The target is the CRISPR system Cms protein Csm2 from Desulfurobacterium.

Target sequence: MATKESLNLYLISKMFKEYVSGDIEKQAEVLKNKAEEIAKLFGSDKTSKHQIRKHFHRLLDIKERMKADDSDNIKKFLPEIAMTSAYATYDRSRNRIGVAFEKFLKEFTNEAVKADKKKFFDLMTLFEAIVGYSNMYVSKN

Starting binder sequence: SYLEKFFSGFSKKDLRELLKKSKQSKDFSKVLKDFLFKELGDDLYAGFNFDKDFEEEFIKALEDYL

A model of the two together, with the target as the first chain:
């Protein structure tokens, strides 16, 4: 059990708590600063850029279909969103992702299944920021 | 808790020194970053801001652990 791993998991949980708090200043601070530090954690945990982008683009497809939908209710998308947690477990079990990125995907899923459309888009904005930062800190494969 | 798992990776001697420095300093984030760099040998956390809410939770958990 890695000491660094335990702190990383806590920091990821803390980031989500702050991001979804309803405090716009905390939300902006997460996007500005903590998203970059979380991308560093993924890189240190040997999660590849390919794996990060794979999960992001799957969720982005769901976002785009939500944008085309007139309803603010995302319930019809919930099974697809929830599968993010299953895919994270699968990829972790095959050593395709590290424990930090697995934790991120599971926390993302926990918040996303409770979200309305706006909150889901906010979560995707956070993920997008992390994908952007990952170009600097995460190995290609 | 995740903090208990974190603390279990260090000697109680090192953790007592961390607690002492954390309570004496106005800059908890620097104290923790210096500790992590010394113990783990990298500066991964150099850009992190460990805010006041984290500081309070961390110190309480550390006191309870020791």
């Amino acid at each position: 059990m890695a000491t660094k791993e335990s702190l990383n998991l806590y920091l990821i949980s803390k980031m989500f708590k702050e991001y979804v708090s309803g405090d716009i200043e905390k939300q902006a601070e997460v996007l500005k600063n903590k998203a970059e530090e979380i991308a560093k954690l993924f890189g240190s945990d040997k999660t590849s850029k390919h794996q990060i982008r794979k999960h992001f683009h799957r969720l982005l497809d769901i976002k785009e279909r939500m944008k085309a939908d007139d309803s603010d209710n995302i319930k019809k998308f919930l099974p697809e969103i929830a599968m993010t947690s299953a895919y994270a477990t699968y990829d972790r079990s095959r050593n395709r992702i590290g424990v930090a990125f697995e934790k991120f995907l599971k926390e993302f899923t926990n918040e996303a299944v409770k979200a309305d459309k706006k909150k889901f888009f906010d979560l995707m904005t956070l993920f997008e920021a992390i994908v952007g930062y990952s170009n600097m800190y995460v190995s290609k494969n | 808790s995740y903090l208990e798992k974190f603390f279990s990776g260090f000697s109680k001697k090192d953790l007592r020194e961390l607690l002492k420095k954390s309570k004496q300093s106005k800059d908890f984030s620097k104290v923790l970053k210096d500790f992590l760099f010394k113990e783990l040998g990298d500066d991964l956390y150099a850009g992190f801001n460990f805010d006041k809410d984290f500081e309070e939770e961390f110190i309480k958990a550390l006191e309870d652990y020791l």

All structures and binding outcomes here are computed predictions, not measurements.

## Trial 1: F50Q

The first swap replaces an aromatic ring in a binder loop with a polar amide. The starting design, which serves as the reference, has no reliably predicted position on the target, so F50 has no assignable partners. The variant scores below the reference. Its placement is also uncertain, leaving no contacts to explain the drop.

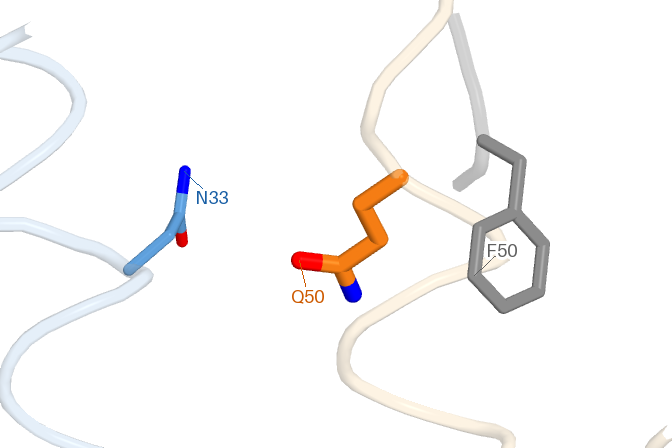
F50Q near target N33, with the old binder overlaid on the new pose; the old side chain is gray, the new one orange and target residues blue. Only one of the repeated predictions is pictured each time, with dashes for its possible hydrogen bonds; only those that persist from model to model count as bonds in the text.

## Trial 2: Y2F

In the binder's first helix, Y2 gives up its hydroxyl and keeps its ring. The result falls below the reference. A hydrogen-bonding group is gone, but neither design docks clearly enough to identify a partner for it.

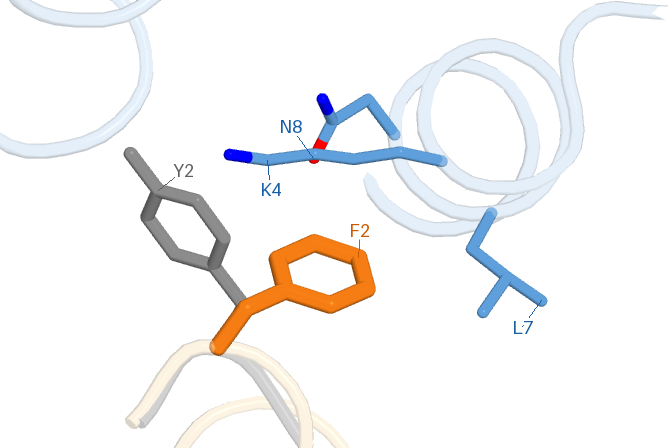
Y2F with target K4, L7 and N8, the old binder overlaid on the new pose.

## Trial 3: D42V

This swap trades the negative charge of binder loop residue D42 for a small, branched hydrocarbon. It scores below the reference, and the binding geometry remains unresolved.

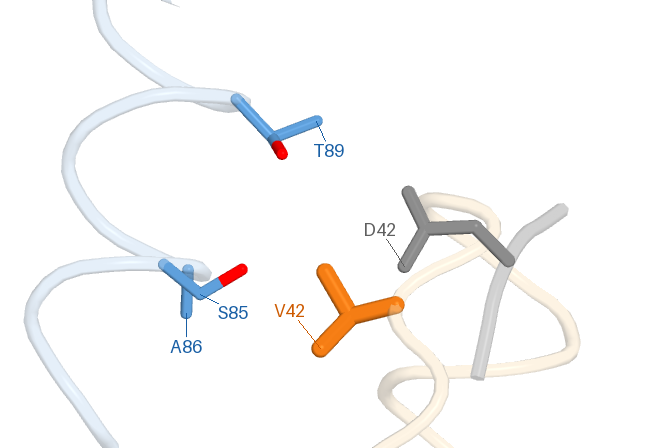
D42V with target S85, A86 and T89, the old binder overlaid on the new pose.

## Trial 4: Y45D

Binder loop residue Y45, whose partners are unknown, changes from a large aromatic to a short acid. The score drops below the reference. Without a dependable pose, the loss of the ring cannot be separated from the arrival of the charge.

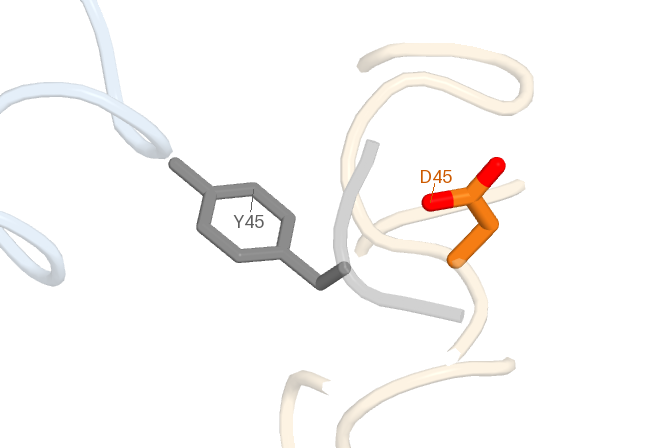
Y45D, the old binder overlaid on the new pose, with no target residue close enough to draw.

## Trial 5: E57Q

In the binder's fourth helix, E57 loses its charge while keeping nearly the same shape. This variant comes in below the reference. The charge may be useful, although no trustworthy contacts show how.

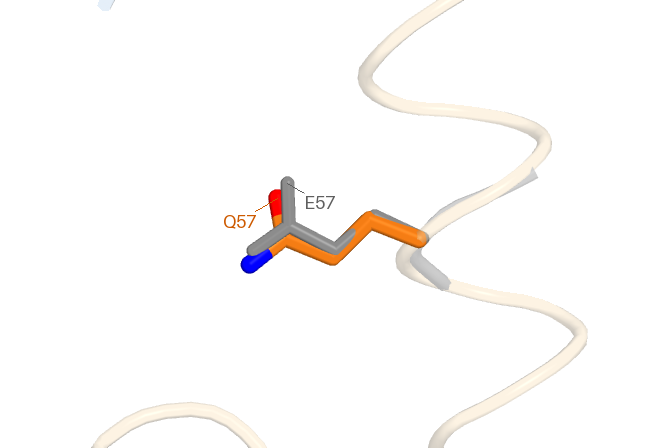
E57Q, the old binder overlaid on the new pose, with no target residue in range.

## Trial 6: D51P

Proline replaces the acidic D51 in a binder loop. The design scores below the reference and still lacks a clear docking site. Proline restricts the backbone and removes its amide hydrogen, which the loop may tolerate poorly.

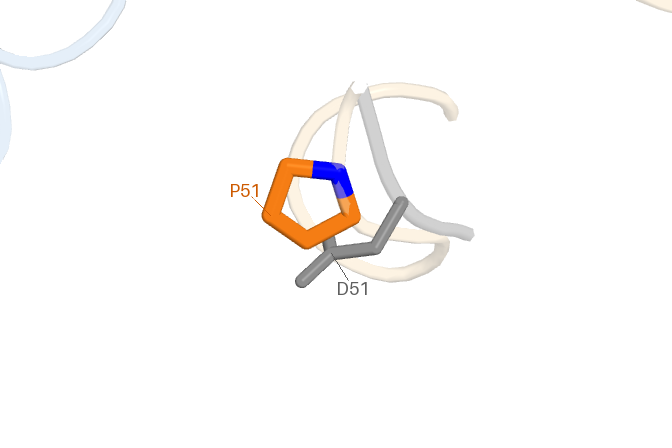
D51P, the old binder overlaid on the new pose, with no target residue nearby.

## Trial 7: D51Q

The same aspartate now becomes glutamine, which is longer and neutral. It scores about level with the reference, so D51 stays. The pose is still uncertain, but the charge appears dispensable in this background.

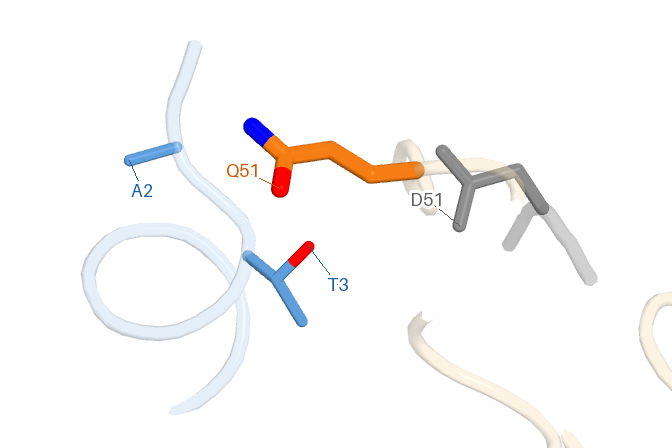
D51Q with target A2 and T3, the old binder overlaid on the new pose.

## Trial 8: L36R

A long, positive side chain takes the place of L36 in the binder's third helix. The outcome is below the reference. Arginine could disturb hydrophobic packing, though neither model offers a credible interface to check this against.

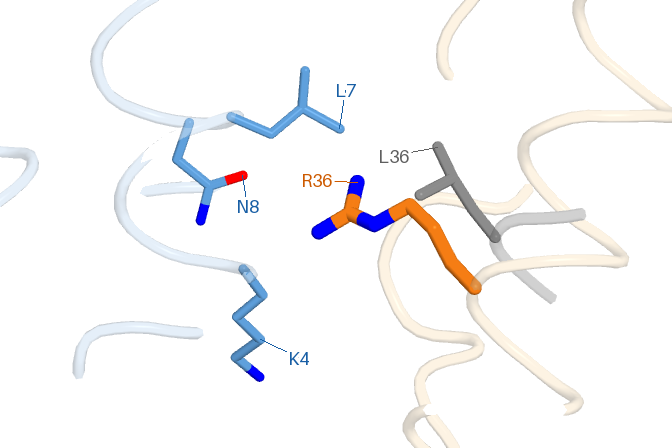
L36R with target K4, L7 and N8.

## Trial 9: F50V

Binder F50 shrinks to valine, staying hydrophobic but losing its ring. The swap scores below the reference. The complex remains ill defined, yet with both glutamine and valine falling short, the position may need a large nonpolar group.

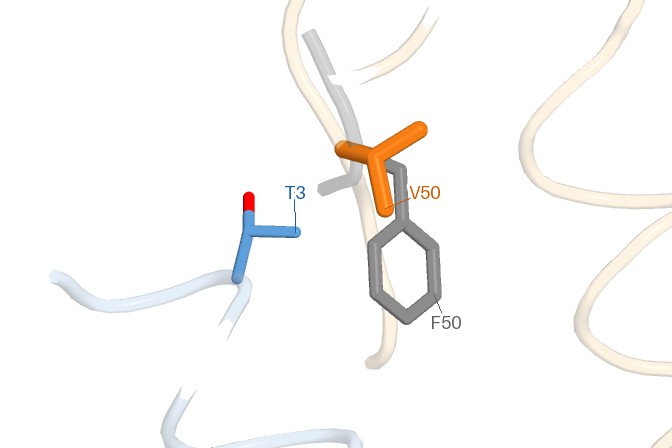
F50V with target T3, the old binder overlaid on the new pose.

## Trial 10: D51T

Threonine, small and branched near the backbone, replaces binder D51. It lands below the reference, again without a settled pose. Since glutamine is tolerated and proline is not, backbone freedom may matter more here than charge.

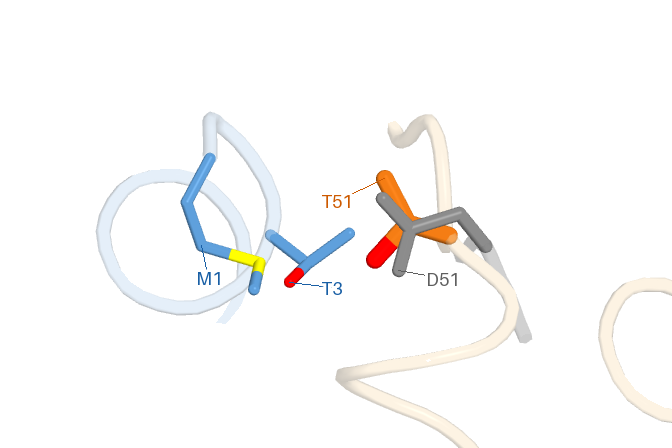
D51T with target M1 and T3, the old binder overlaid on the new pose.

## Trial 11: D42I

The binder's loop aspartate D42 becomes isoleucine. Its score is below the reference. No contacts can be trusted, but the agreement with valine suggests that a branched hydrophobic residue suits this spot poorly.

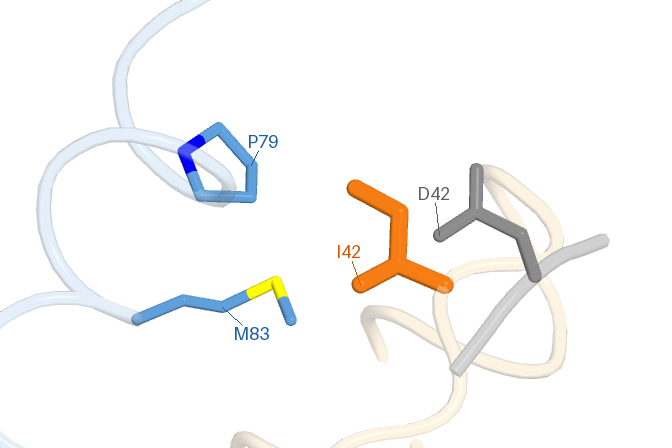
D42I with target P79 and M83, the old binder overlaid on the new pose.

## Trial 12: F54A

This swap strips the ring from F54 in the binder's fourth helix. The score is essentially unchanged, and F54 is retained. A tie between two designs of uncertain placement says little about what the ring could do in a defined interface.

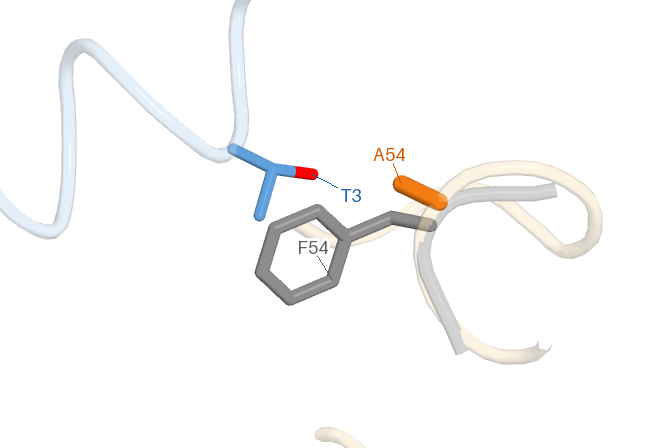
F54A with target T3, the old binder overlaid on the new pose.

## Trial 13: Y45K

Binder Y45 is exchanged for a flexible, positive lysine. The variant scores below the reference and finds no definite position. Both charges have now fared poorly here, which points tentatively to the value of the tyrosine itself.

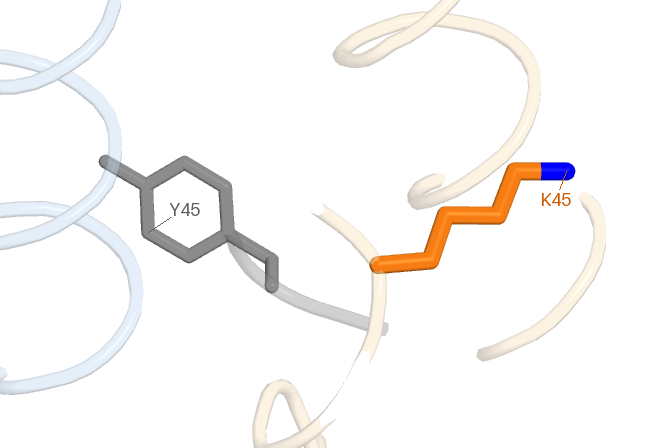
Y45K, the old binder overlaid on the new pose, with no target residue within reach.

## Trial 14: L40P

Proline replaces L40 in the binder's third helix. The result sits below the reference. Interrupted helical hydrogen bonding is a plausible cause, but the unresolved pose cannot confirm it.

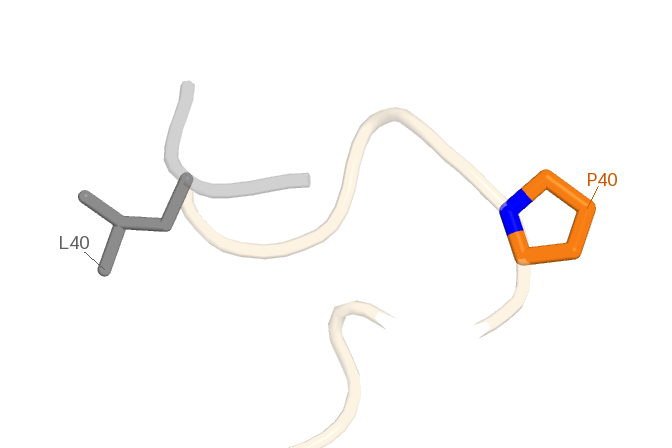
L40P, the old binder overlaid on the new pose, with no target residue close by.

## Trial 15: L44E

Binder loop residue L44, with no established partners, changes from a hydrophobic side chain to an acidic one. The design scores far above the reference and takes its place.

A defined pose now emerges. Binder E44 lies against target K4 and L41, forms a salt bridge with K4 and hydrogen-bonds to target S44. Glutamate seems well matched to this site: its methylene groups can pack, while its carboxylate pairs with a lysine and accepts a hydrogen bond. Leucine can offer only the packing. These directional interactions probably help fix the binder in one orientation.

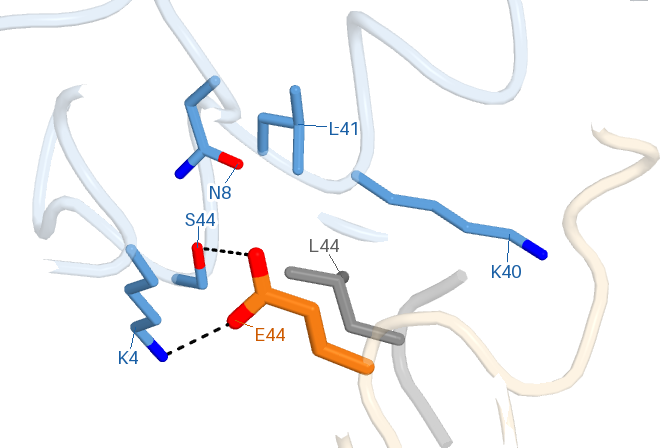
L44E with target K4, N8, K40, L41 and S44.

## Trial 16: K5E

On the reference carrying E44, this swap reverses the charge of K5 in the binder's first helix, where the lysine only grazes target S6. The variant scores above the reference, and both glutamates are carried forward.

Binder E5 rests more fully against target S6, with no new salt bridge. The closer fit may account for the gain. Removing a positive charge could also ease the approach to a target surface bearing several lysines.

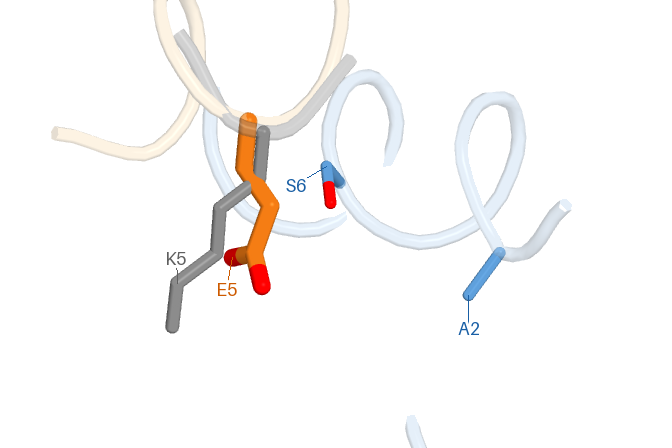
K5E with target A2 and S6.

## Trial 17: Y45D

Aspartate is tried again at binder position 45, now with E44 and E5 present. In this reference, Y45 packs against target K4 and L7 and hydrogen-bonds to target N8. The swap scores far below the reference and is discarded.

Binder D45 makes a salt bridge with target K4, but the tyrosine's packing and hydrogen bond vanish. Its neighbor E44 also loses its packing and salt bridge with K4, along with its hydrogen bond to target S44. A new contact between binder L40 and target T3 does not compensate. The tyrosine likely supports this whole patch, and the added acid may compete with E44 for the same lysine.

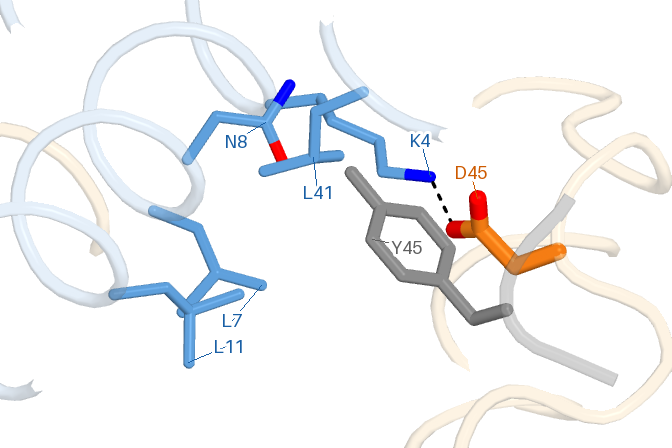
Y45D with target K4, L7, N8, L11 and L41.

## Trial 18: N49H

Histidine replaces binder loop residue N49, which makes a backbone hydrogen bond to target E37. The two designs score about the same, so N49 remains. H49 preserves that bond, and an interaction made through the backbone may be fairly indifferent to the side chain.

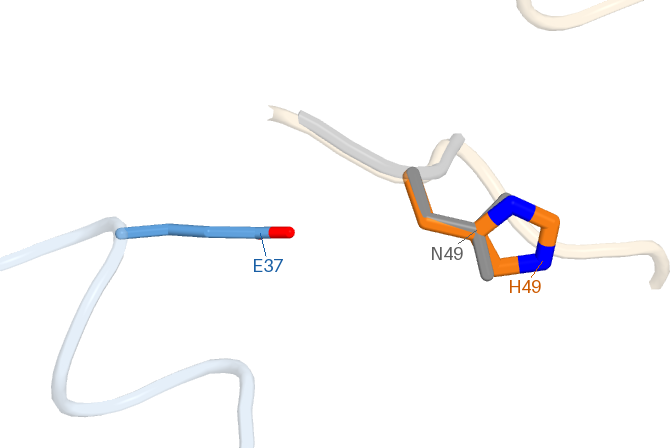
N49H with target E37.

## What the predictions favor

The best design carries L44E and K5E. It scores far above the start and has a confidently predicted interface.

Final sequence: SYLEEFFSGFSKKDLRELLKKSKQSKDFSKVLKDFLFKELGDDEYAGFNFDKDFEEEFIKALEDYL

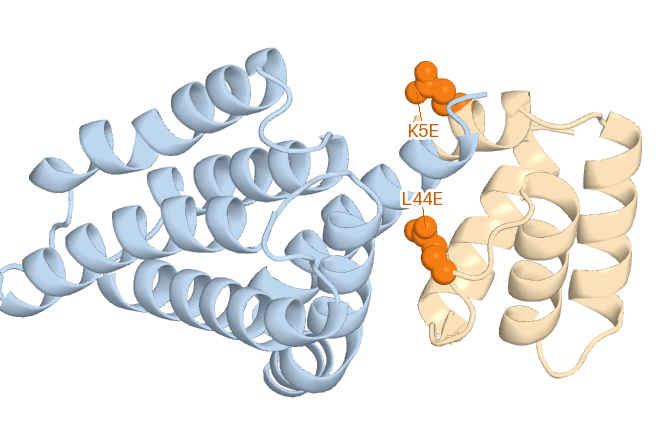
The final complex, with the target pale blue, the binder pale orange and the side chains that differ from the start as orange spheres.

The predictions favor a binder that covers a hydrophobic patch on the target's helices and pairs acids with the surrounding lysines. The strongest evidence lies around target K4. Binder position 44 favors glutamate, which reaches both K4 and target S44, while position 45 favors tyrosine, which covers K4 and L7 and bonds to N8. Binder D42 adds another salt bridge to K4, and at position 5 glutamate is preferred to lysine beside target S6.

The remaining preferences rest mainly on the final model. Large nonpolar side chains cover target L7, Y10 and L11: binder F54 touches all three, assisted by L3, F6, L36, F48 and F50. Binder Y2 packs against target L9, Y10 and K103 and hydrogen-bonds to K103. Binder E57 bonds to target Y10 and pairs with K14. Binder D51 pairs with target K34, although it and D53 lie close to the like-charged target E18. Position 49 accepts either asparagine or histidine.

The clearest thing to avoid is sacrificing binder Y45 for another charge, even one that makes a salt bridge. Weaker evidence, from designs without a reliable pose, argues against proline at binder positions 40 and 51, threonine at 51, branched hydrophobics at 42 and arginine at 36. It also argues against removing the ring of F50, the hydroxyl of Y2 or the charge of E57.